A nanobody against a DUF3006 protein from Oceanobacillus iheyensis

The target, a DUF3006 domain-containing protein, possibly represented by a single domain: MKGIIDRFEKDFAVILVEEQQKEYVLQKSNLPTGCTINSVVQIDERNGQLHVTLDYQQKKQLQDKATALRKALLNKKNPSKLKRKK

The starting nanobody: QVQLQESGGGLVQAGGSLRLSCAASGRTSSIVLMGWFRKAPGKEREFVAAILFPDDRIYYADSVKGRFAFSRDNAKNTVYLQMNSLKPEDTAVYYCVAAGYFGGQVKDASSYSYWGQGTQVTVSS

Co-folded model of the target and the binder:
Amino acid sequence: MKGIIDRFEKDFAVILVEEQQKEYVLQKSNLPTGCTINSVVQIDERNGQLHVTLDYQQKKQLQDKATALRKALLNKKNPSKLKRKK
Amino acid sequence: QVQLQESGGGLVQAGGSLRLSCAASGRTSSIVLMGWFRKAPGKEREFVAAILFPDDRIYYADSVKGRFAFSRDNAKNTVYLQMNSLKPEDTAVYYCVAAGYFGGQVKDASSYSYWGQGTQVTVSS
């Protein structure tokens, strides 16, 4: 299930899960490296533990979208000048 | 894994007191919630008390509020339940419980993944 890091309280993190209309509290040390407030995470409950992973797909999608937009804008300004390949 | 060991149960006269202890061992750094449930013959498991570790917020069942006091040794993974003014209806097996995350339902047994073996408390009239 998908969650968002809402806040940190001392050694704990609070994650919001809209799908369940709940918040979850867990040890901050159980979060993957790079989690900050508003980070999107994937949450899996197994054996009484909450396993949290950072959702890198959303970050990659935004980066790919920005790259595609930059290329499209460059093509409009100089349409005959493009198409060198890497 | 977390293991929980209760102690301090026994037989006491109505109006008396007992102190329950629960020690956690194993992967204890993951614990965010510890508490107590009880099971009396012919009844379902009943929430008694719990403590949320971030701010030591304590929750009590209405039936024990004012009579029971929950505390924790911050230097150890041990919690205590001081039971005063005991009544025959407090007779039950008391289970220490713990959770590695908290999802907002402290009084629901399904919120707790770790359970002790139980300790018997008998209050005679």
């Amino acid at each position: 299930m998908k969650g968002i890091i809402d806040r940190f309280e001392k050694d704990f993190a609070v994650i919001l899960v809209e799908e369940q209309q709940k918040e979850y509290v867990l040890q901050k040390s159980n979060l993957p490296t790079g989690c900050t407030i508003n980070s999107v995470v994937q949450i899996d409950e197994r054996n009484g533990q909450l396993h949290v992973t950072l959702d890198y797909q959303q970050k990659k999608q935004l980066q790919d979208k920005a790259t595609a937009l930059r290329k499209a804008l460059l093509n409009k300004k100089n349409p005959s000048k493009l198409k060198r390949k890497k | 894994q977390v293991q929980l060991q209760e102690s301090g149960g026994g037989l006491v006269q109505a109006g008396g007191s007992l102190r329950l202890s629960c020690a956690a061992s194993g992967r204890t750094s993951s614990i965010v919630l510890m508490g107590w449930f009880r099971k009396a013959p012919g009844k379902e498991r009943e929430f008694v008390a719990a403590i949320l570790f971030p701010d030591d917020r304590i929750y009590y069942a209405d039936s024990v509020k004012g009579r029971f006091a929950f505390s924790r040794d911050n230097a150890k993974n041990t919690v205590y339940l001081q039971m005063n003014s005991l009544k025959p209806e407090d007779t039950a097996v008391y289970y220490c419980v713990a959770a590695g995350y908290f999802g907002g339902q402290v009084k629901d047994a399904s919120s707790y993944s770790y359970w002790g073996q139980g300790t018997q408390v008998t209050v005679s009239s």

The site consists mainly of target strand residues, including Phe12, Lys22 through Gln27, Glu45, Gln49 and Leu50, bordered by loop residues Asn47 and Gly48 and the helical Asn30. All three nanobody binding loops, CDR1 to CDR3, reach it. Numbering is sequential along each chain and follows no antibody scheme. Every structure and effect on binding described here comes from computation, not experiment. The starting nanobody is the first lead.

1. G100P+Y101H alters CDR3, where Gly100 grazes target Leu26 and Gly48. Tyr101 lies against target Tyr24, Glu45, Gly48, Gln49 and Leu50, and hydrogen-bonds to Glu45. Built from the current lead, this mutant is the weaker predicted binder. It cannot be placed reliably; either proline's rigidity or the loss of tyrosine's reach could be responsible.

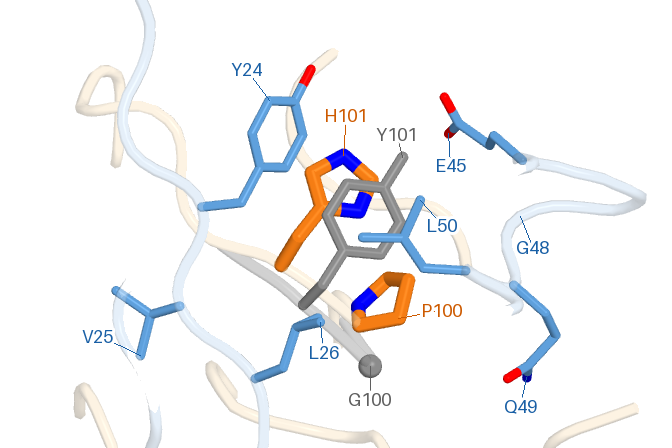
G100P and Y101H near target Tyr24, Glu45 and Leu50, with old side chains gray, new ones orange and target residues blue. Only one of the repeated predictions is pictured each time, with dashes for its possible hydrogen bonds; a bond that most other predictions lack is treated as absent in the text.

2. S30D+V32I+F102W spans CDR1 and CDR3. Ser30 brushes target Gln27, Asn30 and Gln49, while Val32 meets target Phe12, Leu26 and Gln27. Phe102 rests on target Val25, and their backbones share a hydrogen bond. Predicted binding afterward is about the same. Asp30 hydrogen-bonds to target Asn30, Ile32 trades target Gln27 for Val25, and Trp102 keeps the old contacts. Small gains and losses may cancel.

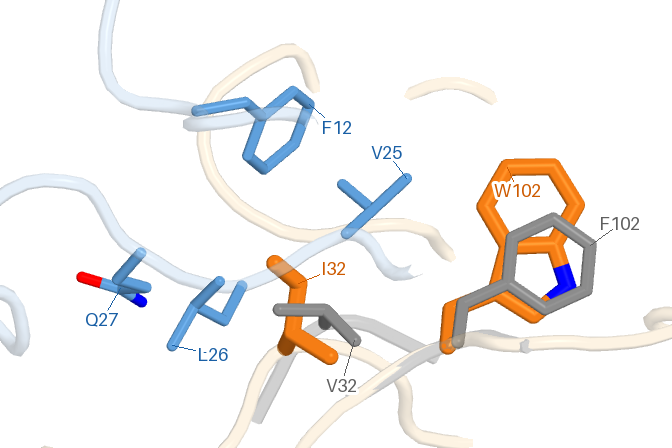
V32I and F102W beside target Phe12, Val25, Leu26 and Gln27.

3. V32W+F53V+G103K replaces Val32, tucked against target Phe12, Leu26 and Gln27; CDR2's Phe53, which grazes target Phe12; and CDR3's Gly103, which skims target Lys22, Glu23 and Tyr24. The combination makes for a worse binder in the prediction. Its placement is uncertain. Tryptophan may crowd the valine's space, or the new lysine may repel target Lys22.

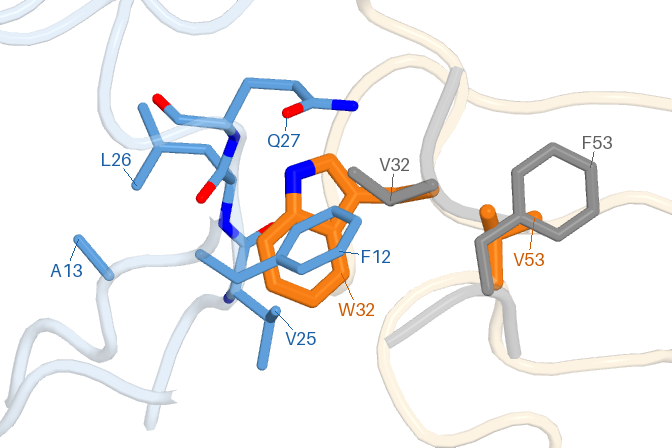
V32W and F53V, laid onto the earlier design's pose, near target Phe12, Leu26 and Gln27.

4. F53Y+P54G+Y114I changes Phe53 and Pro54, which touch target Phe12 lightly and firmly, respectively, and CDR3's Tyr114, which hydrogen-bonds to target Gln49. The modelled complex is left essentially as stable as before. Tyr53 settles against target Phe12, Gly54 only grazes it and Lys10, and Ile114 has no lasting contact. Better ring packing may offset the losses.

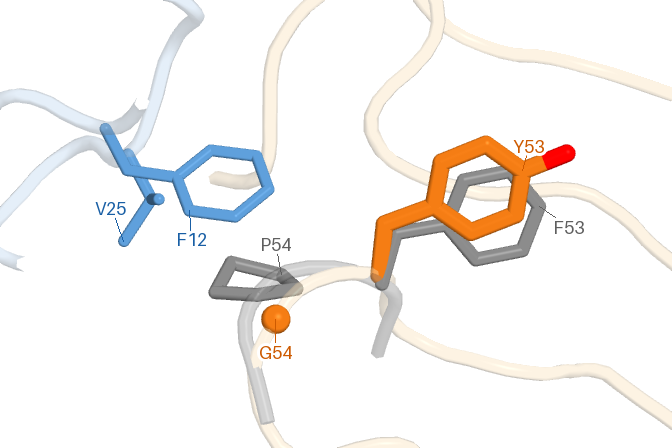
F53Y and P54G beside target Phe12 and Val25.

5. S113A removes the hydroxyl from a CDR3 serine that sits against target Gly48. The mutant is predicted to bind neither appreciably more strongly nor more weakly than the current lead. Ala113 keeps the contact, suggesting that the hydroxyl adds little.

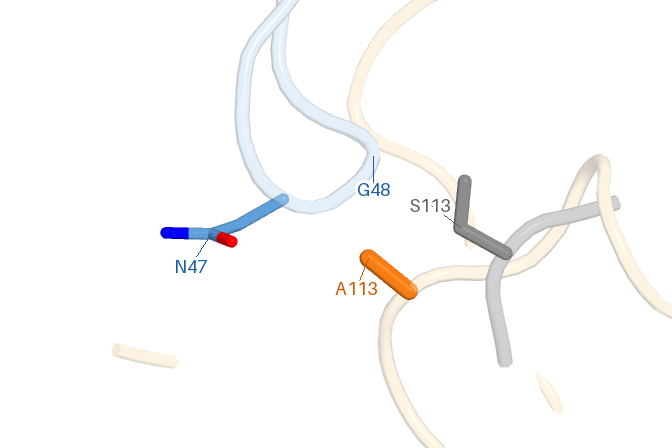
S113A beside target Asn47 and Gly48.

6. G100F adds an aromatic ring where glycine lightly touches target Leu26 and Gly48. Computed binding stays about the same. Phe100 merely brushes target Leu26, so the ring apparently fits without finding a useful surface.

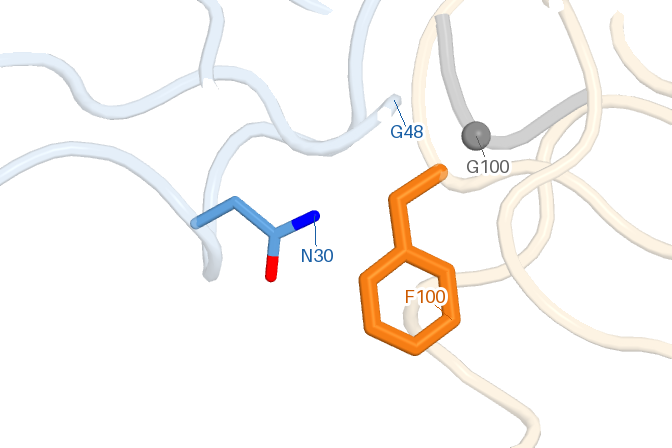
G100F near target Asn30 and Gly48.

7. I31R+F102L replaces CDR1's Ile31, at the edge of target Gln27, and Phe102, the partner of target Val25. The pair makes for a poorer predicted binder. No dependable arrangement emerges, so the contacts cannot distinguish the effect of the added charge from that of the lost ring.

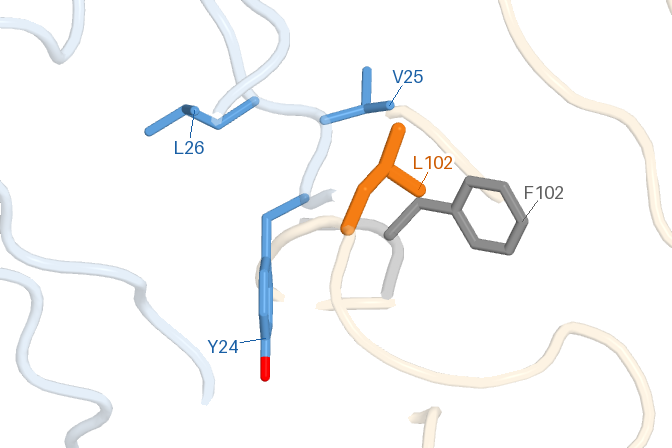
F102L, laid onto the earlier design's pose, beside target Tyr24, Val25 and Leu26.

8. S30D+F53Y+G103S changes three residues in faint contact: Ser30 with target Gln27, Asn30 and Gln49, Phe53 with target Phe12, and Gly103 with target Lys22 through Tyr24. The mutations are predicted to stabilize the complex, and the mutant becomes the current lead. Asp30 hydrogen-bonds to target Asn30, Tyr53 leans on target Phe12, and Ser103 meets target Tyr24. Firming up these marginal contacts plausibly helps, though no mutation can be credited alone.

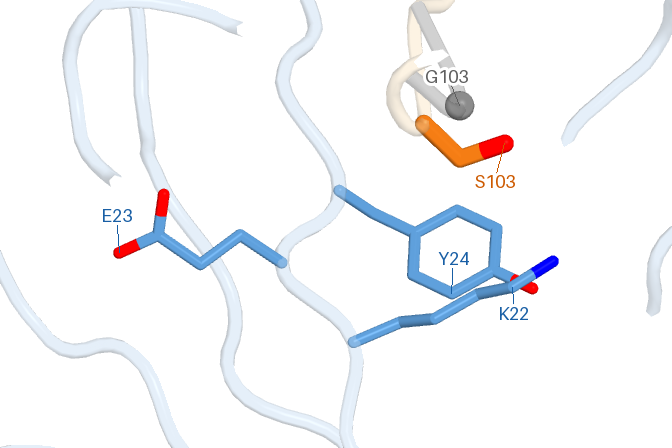
G103S near target Lys22, Glu23 and Tyr24, with the old binder laid onto the new pose.

9. F102M puts a flexible chain in place of the ring lying on target Val25. Built from the current lead, the mutant has much the same predicted affinity. Met102 preserves both the packing and the backbone hydrogen bond, so a ring seems unnecessary. Elsewhere, nanobody Arg27 reaches target Gln49 and Tyr114 bonds to the backbone of target Asn47, perhaps offsetting a lost hydrogen bond between Tyr101 and target Glu45.

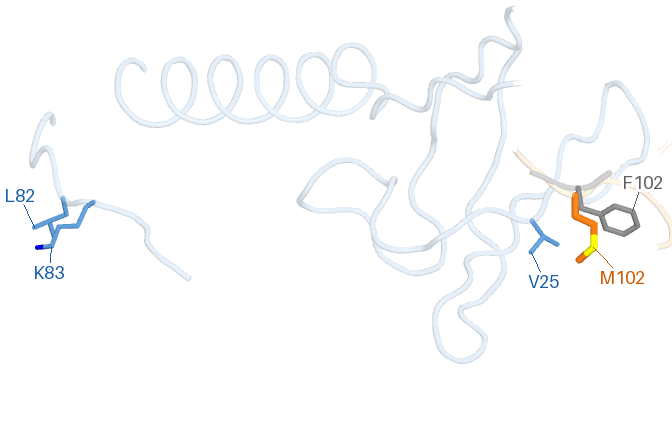
F102M with target Val25, Leu82 and Lys83.

10. F102W enlarges the same ring beside target Val25, this time as a lone mutation. Predicted binding is weaker, and the mutant finds no trustworthy position. Tryptophan was tolerated in mutant 2, so any difficulty with its bulk probably depends on the surrounding residues.

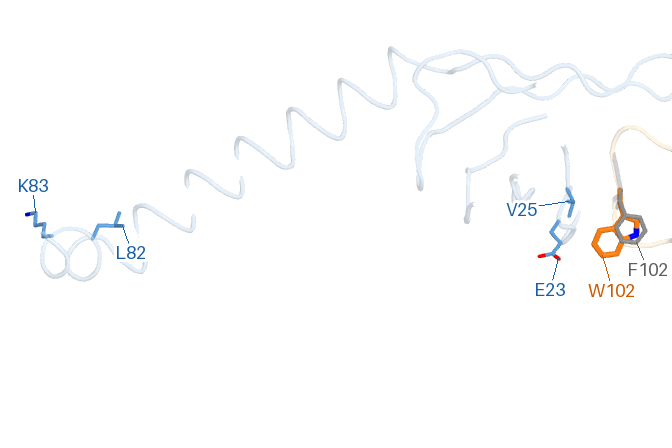
F102W with target Glu23, Val25, Leu82 and Lys83.

11. S29T adds a methyl group to CDR1's Ser29, whose backbone hydrogen-bonds to target Gln27. This makes for an essentially unchanged binder in the model. Thr29 retains the bond, as might be expected of a main-chain interaction.

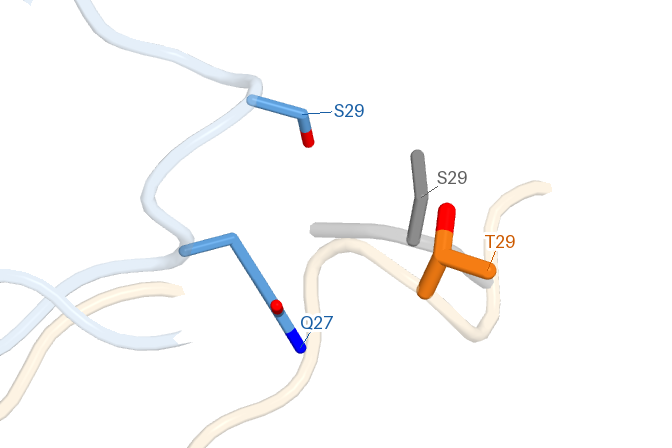
Nanobody mutation S29T beside target Gln27 and Ser29.

12. Y114R replaces the tyrosine that hydrogen-bonds to target Gln49. The computed stability of the complex is left about where it was. Arg114 only grazes target Asn47 and Gln49. Together with mutant 4, this suggests that the bond is dispensable.

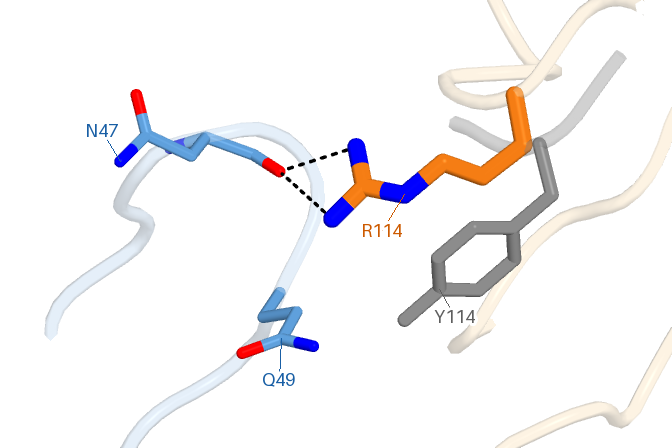
Y114R near target Asn47 and Gln49.

13. Y101G+F102W removes the side chain spanning target Tyr24, Glu45 and Gly48 through Leu50, and enlarges its neighbor on target Val25. Compared with the current lead, this mutant is by far the weaker predicted binder. It cannot be positioned with confidence. The drop exceeds that for F102W alone, implicating the loss of tyrosine's broad packing and hydrogen bond.

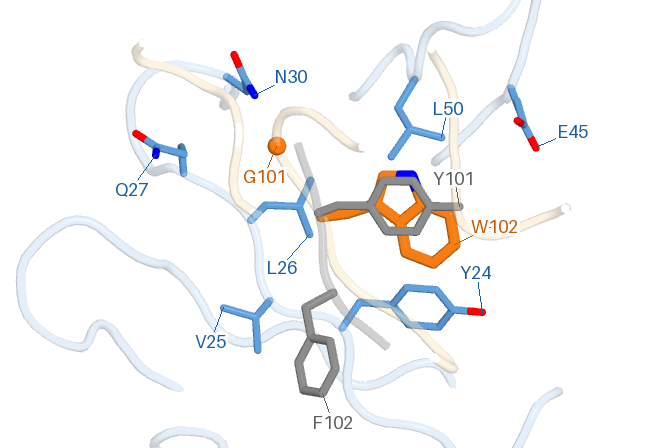
Y101G and F102W near target Tyr24, Val25, Glu45 and Leu50.

14. P54G+Y101L replaces Pro54, which in the current lead meets target Phe12 and Val25, and Tyr101, with its contacts around target Tyr24 and Glu45. Binding is expected to be weaker, and the geometry is unresolved. Leucine offers neither a flat ring nor a hydroxyl for target Glu45. P54G was tolerated in mutant 4, but may contribute here.

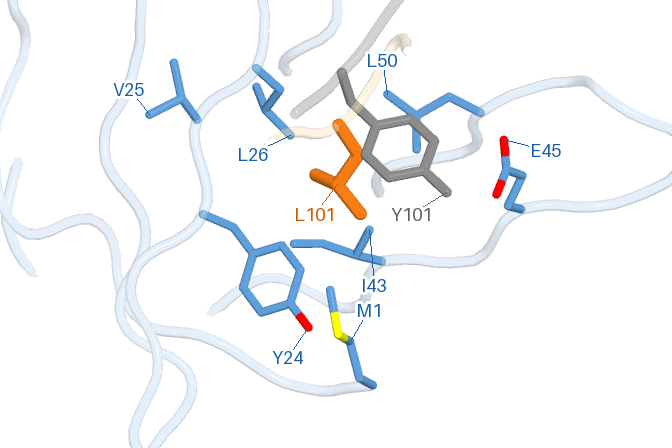
Y101L near target Tyr24, Glu45 and Leu50.

15. L52H+D55I+R57I changes three CDR2 residues that have no persistent contact with the target. The set makes for a worse predicted binder, with no reliable placement. Contacts do not explain this; an indirect effect on loop shape is possible.

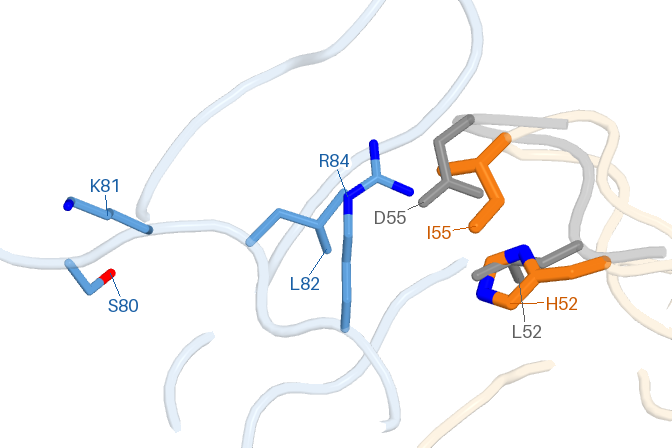
L52H and D55I with target Ser80, Lys81, Leu82 and Arg84.

16. P54I+F102L replaces Pro54, against target Phe12 and Val25, and Phe102, which rests on and backbone-bonds to target Val25. The pair stabilizes the modelled complex and is carried into the current lead. Ile54 keeps proline's partners and adds target Glu9, while Leu102 retains only the backbone bond. Isoleucine's wider coverage is a plausible cause, although the two mutations are not separated.

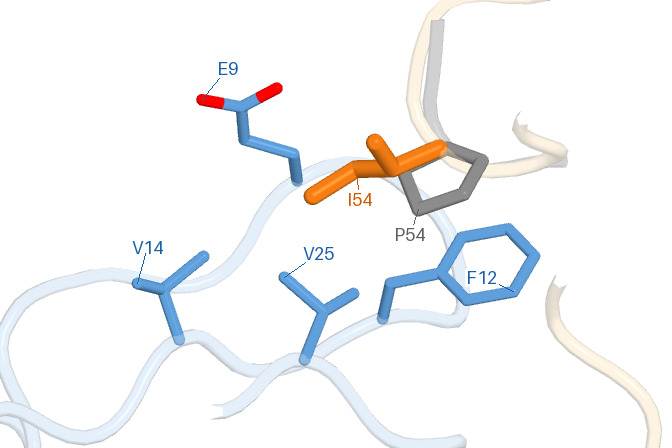
P54I beside target Glu9, Phe12, Val14 and Val25.

17. I54V trims one carbon from the side chain touching target Glu9, Phe12 and Val25. Made from the current lead, the mutant is the weaker binder by prediction. Val54 holds only target Phe12, which suggests that isoleucine's extra reach matters.

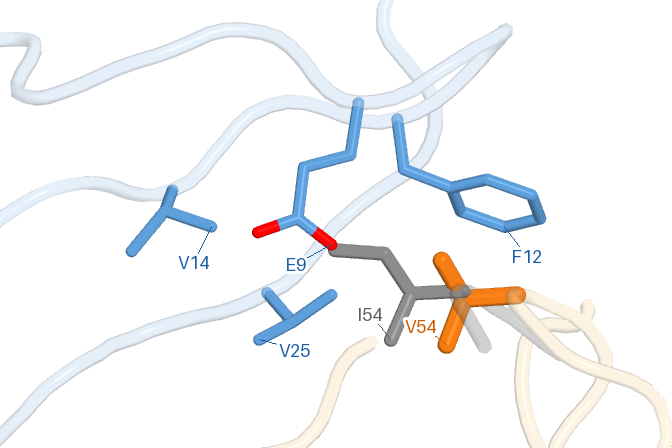
I54V beside target Glu9, Phe12, Val14 and Val25.

18. G100F is tried on the current lead, where Gly100 just brushes target Leu26. Predicted binding is stronger, and this mutant takes over as the lead. Phe100 now lies against target Gln49, and nanobody Val32 regains contact with target Gln27. The same mutation made little difference in mutant 6, so the intervening changes probably position the ring more usefully.

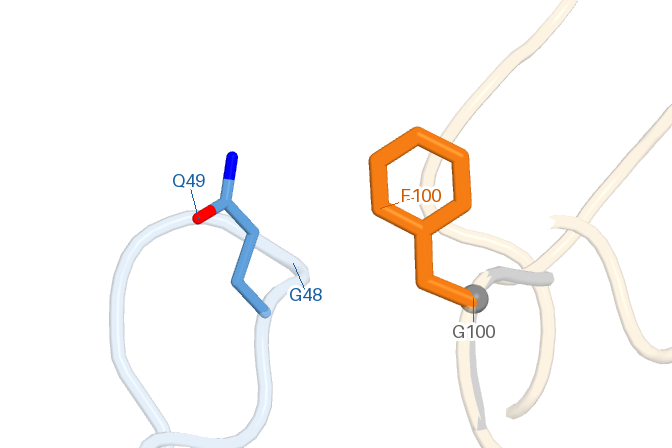
G100F beside target Gly48 and Gln49.

19. S29L+I54Y+S103R replaces Ser29, backbone-bonded to target Gln27; Ile54, on target Glu9, Phe12 and Val25; and Ser103, against target Tyr24. Together they make for a far worse predicted binder. Leu29 loses the bond. Tyr54 hydrogen-bonds to target Glu9 and keeps Phe12, but gives up Val25. Arg103 stays on target Tyr24 and forms a salt bridge with Glu45, yet approaches the like-charged Lys22, while nanobody Tyr101 loses target Gly48. Repulsion and lost contacts apparently outweigh the new polar bonds, with the blame unassigned.

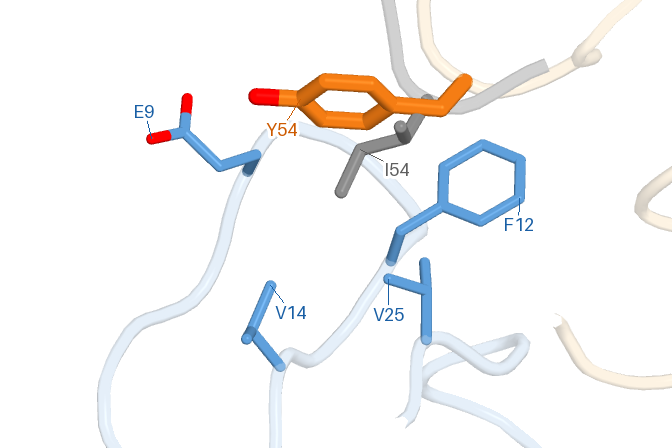
I54Y beside target Glu9, Phe12, Val14 and Val25.

The best design overall is mutant 18, carrying S30D+F53Y+P54I+G100F+F102L+G103S. It is predicted to bind far better than the starting nanobody, and its modelled interface is moderately confident.

Its sequence: QVQLQESGGGLVQAGGSLRLSCAASGRTSDIVLMGWFRKAPGKEREFVAAILYIDDRIYYADSVKGRFAFSRDNAKNTVYLQMNSLKPEDTAVYYCVAAFYLSGQVKDASSYSYWGQGTQVTVSS

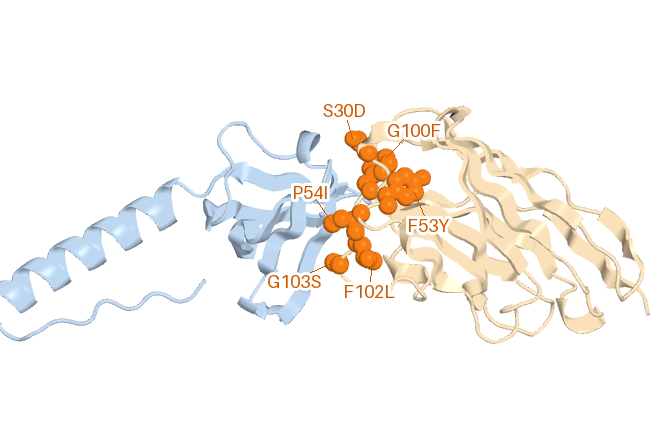
The whole final complex, with the target pale blue, the nanobody pale orange and side chains that differ from the start as orange spheres.

For this target, the predictions favor a tyrosine at nanobody position 101, lying across target Tyr24 and Gly48 through Leu50 and hydrogen-bonding to Glu45. Every mutant replacing it fares worse, although each carries a second mutation. They also favor backbone hydrogen bonds from position 102 to target Val25 and from positions 29 and 31 to target Gln27. Leucine, methionine or phenylalanine can serve at 102, depending on context.

Around target Phe12, the preferred nanobody side chains are valine at 32, tyrosine at 53 and isoleucine at 54, the last long enough to reach target Glu9 and Val25. Phenylalanine at 100 helps when it can meet target Gln49. Aspartate at 30, facing target Asn30, and a small serine at 103, against target Tyr24, are favored as part of a group with Tyr53. Positions 113 and 114 appear tolerant.

The predictions argue against valine at 54 and, in the setting where it is tested alone, tryptophan at 102. From combined mutations only, they also caution against tryptophan at 32, a positive charge at 103 near target Lys22, and wholesale changes to CDR2 residues that make no direct contact.